Side-chain swaps in an antibody Fv against a Eubacteriales transcriptional regulator

Target sequence: MYLKRLRELREDHDLKQTDIAKLLGIHQPVYSRYERGYQNIPLEHLVKLADFYQVSLDYIFERTEEK

Starting Fv: VH: EVQLVESGGGLMRPGGSLKLSCAASGFTVSDYQVSWVRQTPEKRLEWVAYIQLDNDYKYYADTEKGRFTISRDNAKNTLYLQLSSLKIEDTAMYYCVRREKGKLFVYYWGQGTSVTVSS VL: DIKMTQSPSSMYASLGERVTFTCKASQDVIKLVSWFQQRPGKSPKTLIYRASKLMDGVPSRFSGSGSGQDYSLTISSLEYEDMGVYFCLQGFGQIYTFGGGTKLELK

Structure prediction before any mutation:
């Protein structure tokens, strides 16, 4: 599943993929595959990013435009 | 205008219980991460607990060891902190804080409510 | 928990002086550091977020810097209204932690 808003949120905050990988406790190539949609992100990480960015999961899934 | 008004503090004996309130106005409390932060008499700041927006996940500092409960009442737009089994070291000014959106780790602070625990 | 070691614990400085506060994190916190000012008798307010980004309405004499484990806040020319206690905060961990604070007093 491609979740384009993960990249948008990261870039909006001037964060590198290596920063997010460190936040999640994973290697950067793993996070890169999540962000590009080549591998599904585990729900635990997704919830952590939603909480980190202060957005709903519905926003990340493009089910709302409200952050 | 955003406002956070804490209340419910007081003088307590060790082992007592107290419920702190934070009345929010100018925003919907469930739309934000909201927290309790305390300042000890030595002026040290400690994050006590926070509750996430939307999902109601709650996080507690290890220092309270399961004695405190954060909650919110969306109908009253109010955040709570239930303090139980109070100890002398829980003496502090307790602040309600709201995390801002769009900026990382930026907070709006209330005025605080004082809790004193002494024998 | 991630420890934030803040120094000095207190300082005296003269008007117009450059002053610097430092915080060292026990691990890399990827610039997830905020700085707060607490004026006497007031609640803390955020001055700096993301290590170096200045909040709206904060005077330009304030600046922040740092990366990895080492962070600093600088006041380029001290003014009377800058007296108070300054705190750093890390937001990297699940539990956020403050530095011990630096009390700034007029010499």

The target was a transcriptional regulator from Eubacteriales, possibly just one domain of it. Binder residues are marked HC (heavy chain) or LC (light chain) and numbered sequentially along each chain, and unmarked residues belong to the target. No affinity was measured: every structure here is a model, and every outcome a prediction about the interface.

The site spanned helical residues H13, D19, K22, L23, D51 and F52 and loop residues D14, L15 and Q54. In the starting model, HC L104, HC F105 and LC L32 gathered around F52, with HC L104 also reaching H13. HC Q33, HC L53 and HC R99 met Q54, while HC Q52 and HC N55 met D51. LC I30 and LC F92 lay along the helix bearing K22, LC D28 and LC K53 formed salt bridges with K22 and D14, and LC R50 sat by D14 and L15. Each mutant was built on and compared with the reference, the best design up to that point.

HC L53Q was predicted to strengthen binding. The leucine in CDR-H2 had rested against Q54, and the glutamine did the same. The contacts did not explain the gain, though an amide may suit this polar neighbor better than a purely hydrocarbon side chain. The mutant became the reference.

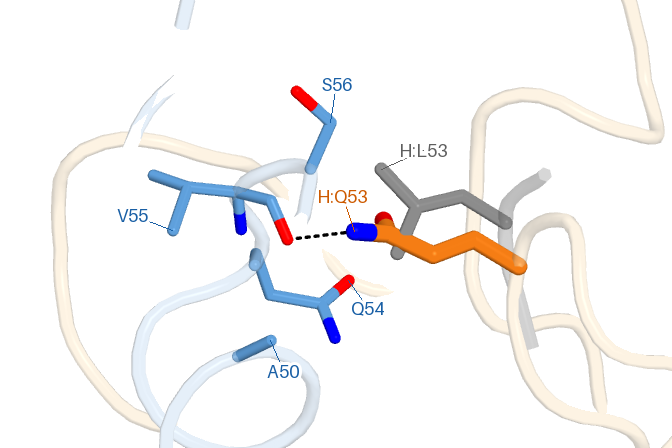
HC L53Q beside A50, Q54, V55 and S56, with the old side chain in gray, the new one in orange and target residues in blue. Only one of the repeated predictions is pictured each time, with dashes for its possible hydrogen bonds; a bond that most other predictions lack is treated as absent in the text.

For HC Q52S, the predicted effect was negative. This CDR-H2 glutamine had lain against D51, which the serine only grazed. Serine is also polar but considerably shorter, so lost reach was the likely cost. HC Q52 stayed.

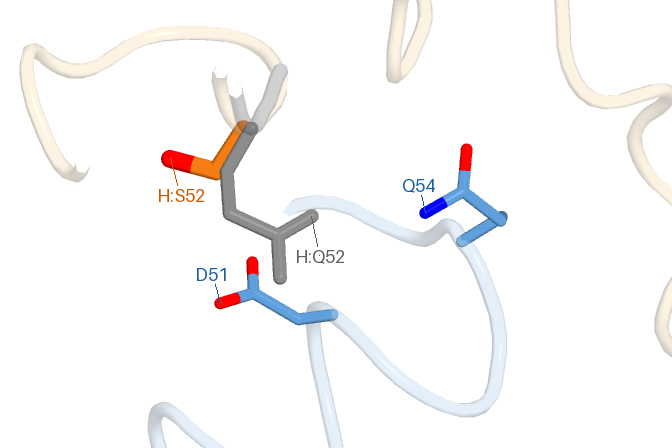
HC Q52S with target residues D51 and Q54.

LC I30H was predicted to be severely damaging. The isoleucine in CDR-L1 had nestled against D19 and K22, and with histidine the complex could not be modelled reliably. A flat, polar ring may fit poorly where a branched aliphatic group had met the hydrocarbon stem of K22. The swap was dropped.

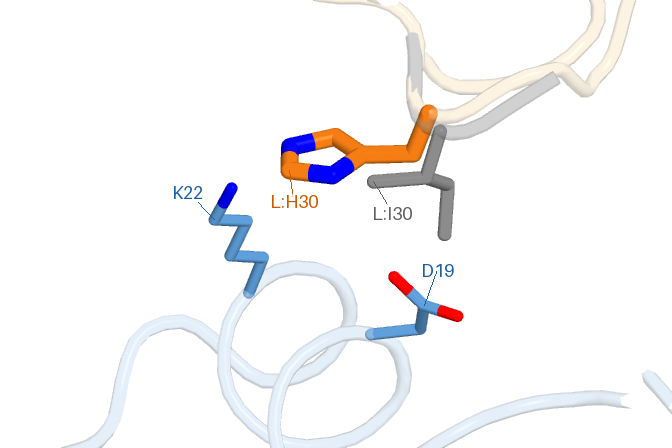
LC I30H near D19 and K22, with the mutant overlaid on the earlier design's pose.

LC R50V was predicted to be tolerated, with little change either way. In the reference, this CDR-L2 arginine hydrogen-bonded to the backbone of D14, leaned on L15 and formed a salt bridge with D19. Valine kept no lasting contact, but HC L104 picked up Y53 and LC K53 settled against D14. Those gains may have compensated, or the arginine may have been worth less than its contacts suggested. The reference was unchanged.

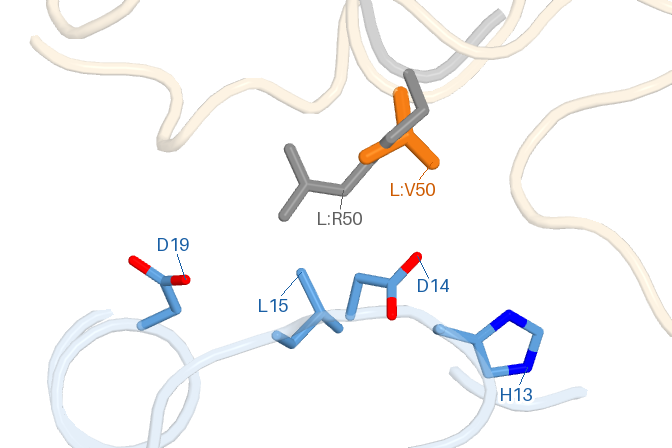
LC R50V with H13, D14, L15 and D19.

Combining HC Q52S/Y57Q with LC S52D left predicted binding about where it was. The serine again lost most of its contact with D51, and the other two positions, in CDR-H2 and CDR-L2, did not engage the target before or after. Since HC Q52S alone had been unfavorable, one or both companions may have offset it by a route the contacts did not reveal. None was kept.

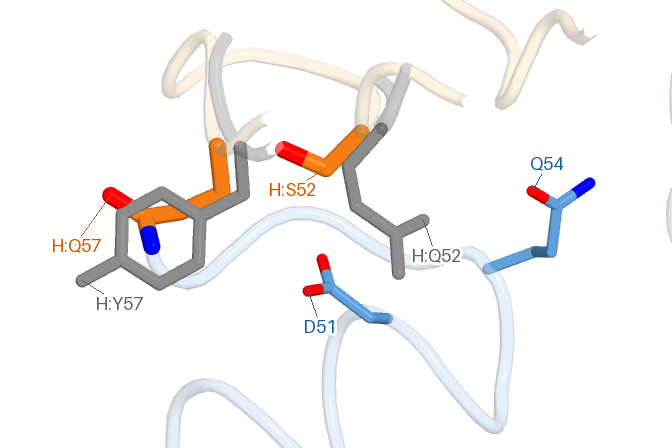
The HC Q52S/Y57Q swaps, shown with D51 and Q54.

HC F105Y together with LC R50S/F92T was expected to hurt badly. Previously HC F105 in CDR-H3 had pressed against F52, LC F92 in CDR-L3 had covered K22 and L23, and LC R50 had reached D14, L15 and D19. The mutant gave no trustworthy arrangement. Because valine had been tolerated at LC 50, suspicion fell on the added hydroxyl near F52 and the lost ring over L23, but no swap was isolated. All were discarded.

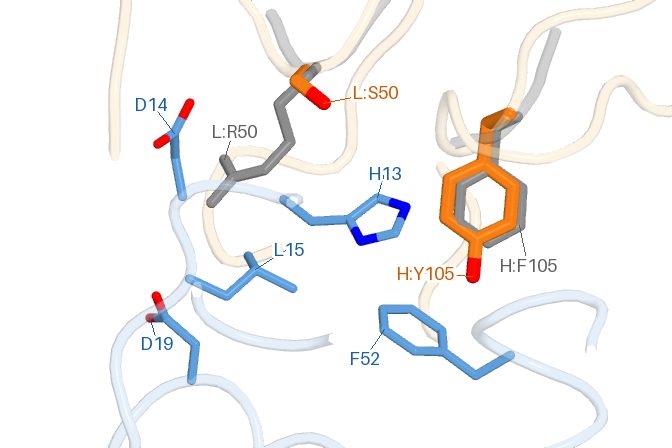
LC R50S and HC F105Y with H13, D14, L15, D19 and F52.

The predicted effect of LC G93S was neutral. Neither glycine nor serine at this CDR-L3 position held a contact with the target, so there seemed to be room for a small side chain but no use for it. Glycine was retained.

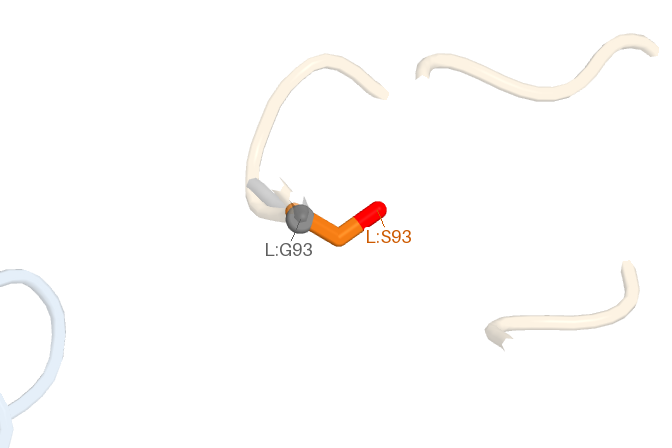
LC G93S, with no target residue close enough to be drawn.

HC N55S/E100Y plus LC D28Y was predicted to weaken binding sharply. HC N55 lost its hydrogen bond to D51, and HC E100, which had only brushed Q54, became a tyrosine with no persistent partner. In CDR-L1, LC Y28 still lay against K22 but could not reproduce the aspartate's salt bridge. Losing polar pairings on both sides of the site was a plausible cause, although the individual shares were unknown. The mutant was set aside.

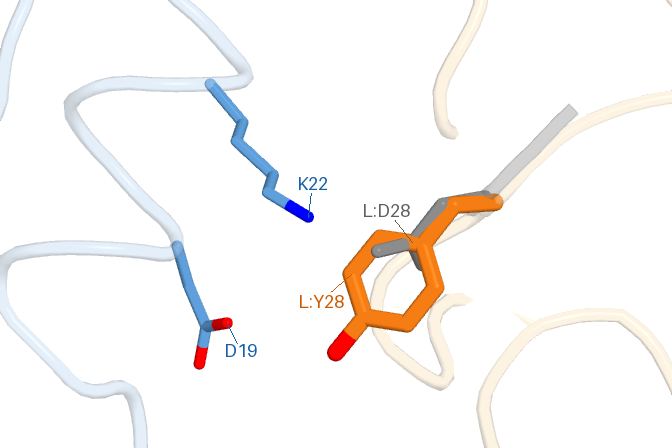
LC D28Y beside D19 and K22.

HC Q53K was predicted to be tolerated, without any clear gain. Lysine rested against Q54 just as glutamine had. Taken with the earlier leucine comparison, this suggested that a long side chain with a polar tip suited the position, whether charged or neutral. Glutamine remained.

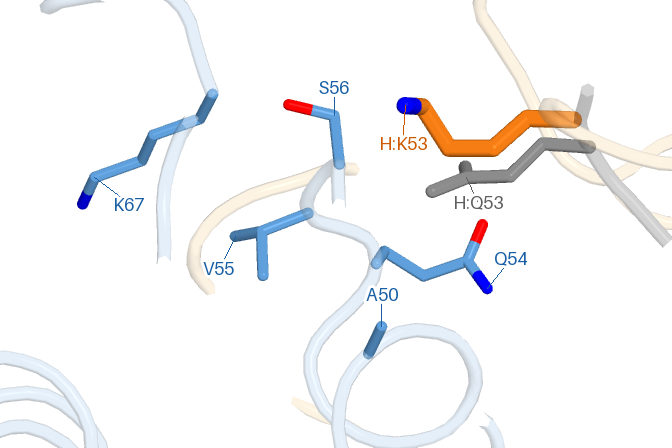
HC Q53K with A50, Q54, V55, S56 and K67.

LC I30T had a strongly negative predicted effect. No dependable model of the complex emerged, so the fate of the contacts with D19 and K22 could not be read. Threonine keeps the branching of isoleucine but is smaller and carries a hydroxyl. With histidine also disfavored, the position appeared to need nonpolar bulk of the right shape, and isoleucine stayed.

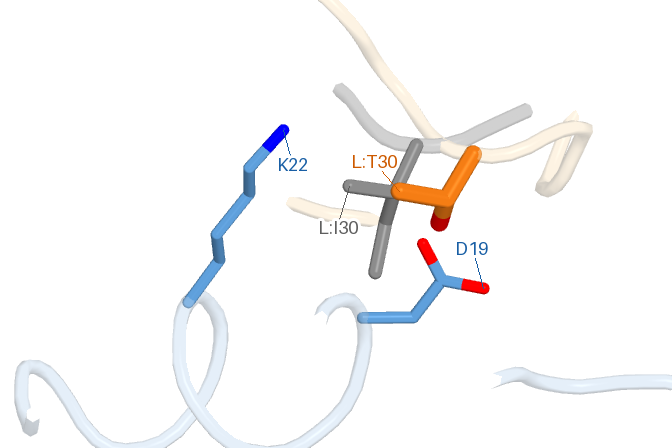
LC I30T next to D19 and K22.

The mutant carrying HC Q52Y/R99Y and LC K53Y was predicted to be highly damaging. In the reference, HC Q52 met D51, HC R99 in CDR-H3 hydrogen-bonded to the backbone of D51 and F52 while lying along Q54, and LC K53 paired with D14. The mutant could not be placed on the target with confidence. Rigid rings probably substituted poorly for these flexible polar side chains, though no single swap could be blamed. It was not carried forward.

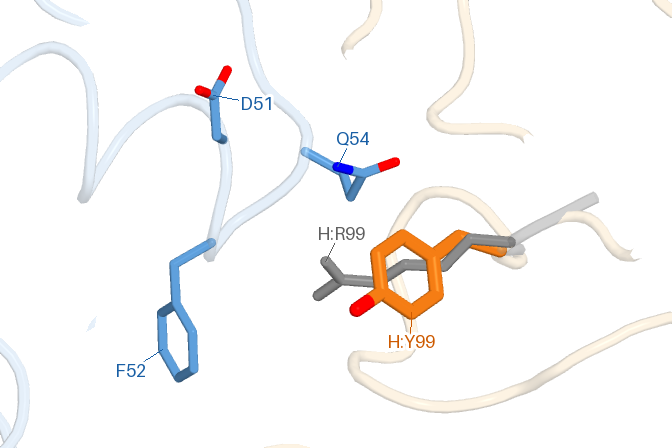
HC R99Y near D51, F52 and Q54, with the mutant superposed on the earlier design's pose.

HC R99N on its own was expected to hurt. Asparagine stayed against Q54 and hydrogen-bonded to it, but gave up the backbone bonds to D51 and F52. New contacts elsewhere did not make up the difference: HC Q33 bonded to Q54, HC Q53 met V55 and HC Y57 met V47. Arginine's length and its ability to donate hydrogen bonds to backbone carbonyls probably mattered, and it was kept.

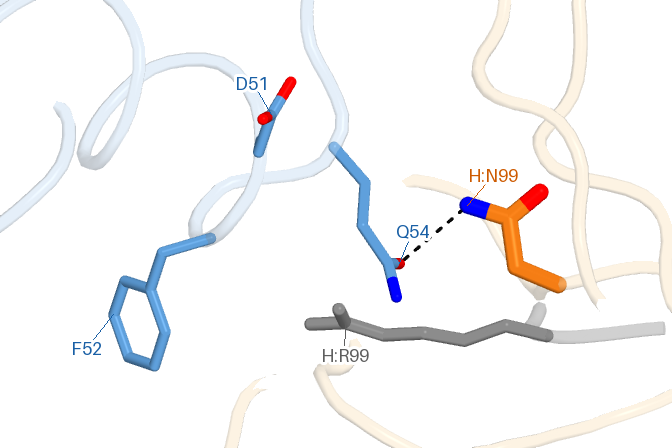
HC R99N with D51, F52 and Q54.

HC Y57Q with LC M55E/Y96P was predicted to be advantageous. None of these positions, in CDR-H2, CDR-L2 and CDR-L3 respectively, had a stable contact with the target before or after, so the contacts offered no explanation. An indirect effect on loop shape or chain pairing was possible, particularly as proline restricts the backbone, but the credit could not be divided. All three swaps entered the reference.

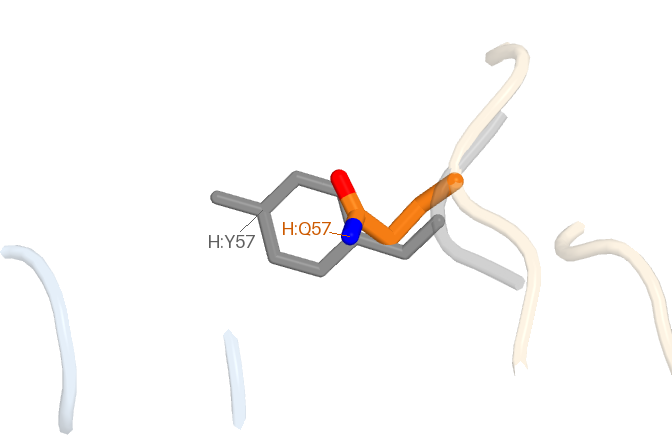
HC Y57Q, with no target residue near enough to appear.

HC Q53L/G102D with LC P96Y was predicted to weaken binding. HC L53 still lay against Q54, and LC 96 remained out of contact. In CDR-H3, HC G102 had skimmed H13, whereas the aspartate formed a salt bridge with K67. That new pair was not enough in a mutant that also undid two adopted swaps. The return to leucine likely contributed, given the earlier single swap, but the aspartate's own effect was unresolved. The reference stood.

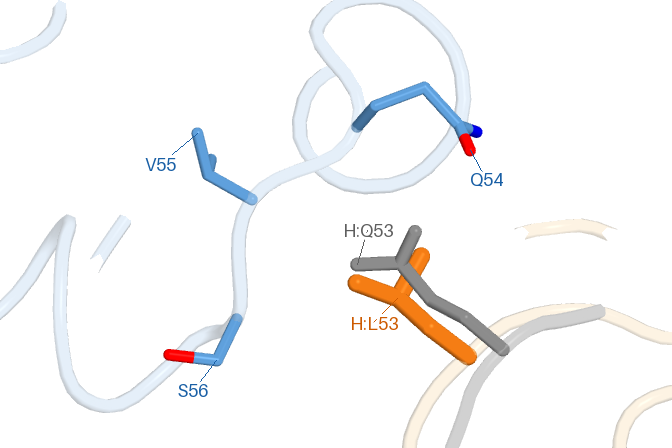
HC Q53L with Q54, V55 and S56.

For HC Q52G/D54G/N55G, the predicted effect was roughly nil. HC G52 kept only a trace of the contact with D51, and HC 55, by now only marginally touching D51, shifted to a faint contact with L57. However, HC 54, previously unengaged, made a backbone hydrogen bond to D51. HC Q33 also bonded to the backbone of D51 and leaned on Q54, while HC Y59 hydrogen-bonded to D51. A more flexible CDR-H2 apparently found another way to hold the same aspartate. With no net gain, the glycines were not adopted.

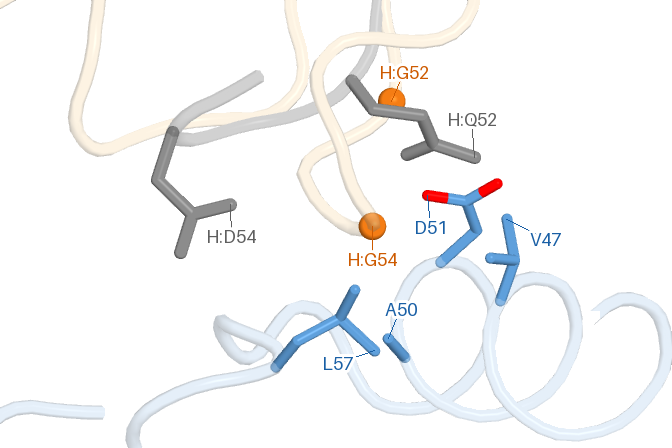
HC D54G and HC Q52G with V47, A50, D51 and L57, with the old binder overlaid on the new pose.

LC R50Q was expected to help. In this reference the arginine bonded to the backbone of D14 and touched L15, and glutamine instead hydrogen-bonded to the backbone of H13. Valine had been neutral in an earlier background, so the positive charge seemed dispensable. A shorter, uncharged side chain that could still bond to this stretch of backbone may simply have fitted better. The swap was kept.

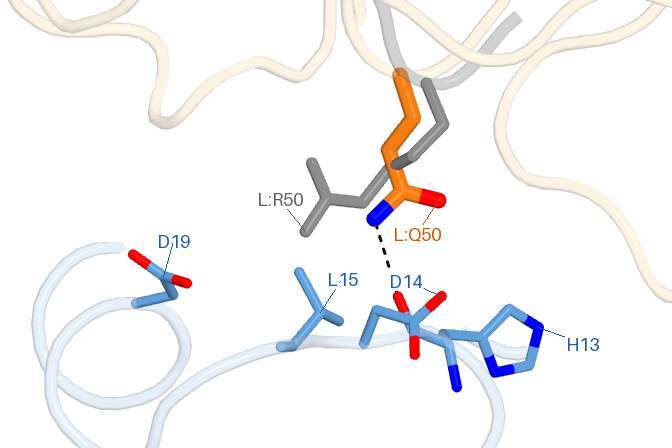
LC R50Q with H13, D14, L15 and D19.

The best design overall carried HC L53Q/Y57Q and LC R50Q/M55E/Y96P. It was predicted to bind far better than the starting Fv, and its interface was modelled with confidence. In that model HC Q53 hydrogen-bonded to the backbone of Q54, and HC Q52 to D51.

Final Fv: VH: EVQLVESGGGLMRPGGSLKLSCAASGFTVSDYQVSWVRQTPEKRLEWVAYIQQDNDQKYYADTEKGRFTISRDNAKNTLYLQLSSLKIEDTAMYYCVRREKGKLFVYYWGQGTSVTVSS VL: DIKMTQSPSSMYASLGERVTFTCKASQDVIKLVSWFQQRPGKSPKTLIYQASKLEDGVPSRFSGSGSGQDYSLTISSLEYEDMGVYFCLQGFGQIPTFGGGTKLELK

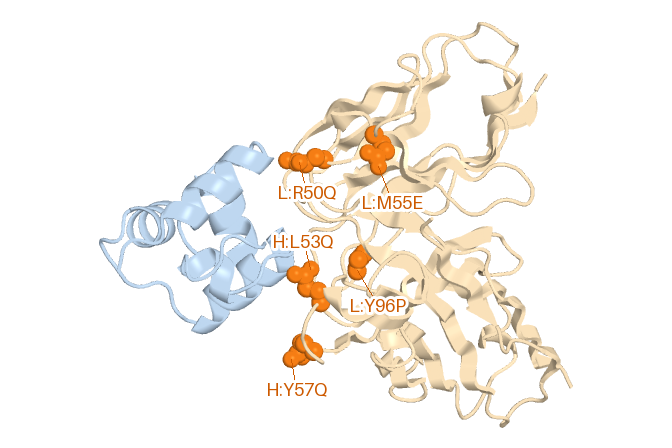
The whole final complex, with the target in pale blue, the binder in pale orange and side chains that differ from the start as orange spheres.

For this target, the predictions favored a nonpolar center with well-placed polar groups around it. HC L104, HC F105 and LC L32 surrounded F52, and LC F92 covered K22 and L23, although none was tested alone. The clearest requirements were isoleucine at LC 30, against D19 and K22, and arginine at HC 99, reaching the backbone of F52. Along the edges, the models preferred a long polar side chain at HC 53 by Q54, glutamine at LC 50 by H13, and glutamine over serine at HC 52 unless other swaps compensated. The salt bridges from LC D28 to K22 and LC K53 to D14 persisted, and HC Q57, LC E55 and LC P96 were favored as a group despite lying outside the contacts.

The predictions argued against histidine or threonine at LC 30, shortening HC R99, and replacing several interface residues at once with tyrosines or small polar side chains. An added salt bridge or hydrogen bond did not by itself signal stronger predicted binding.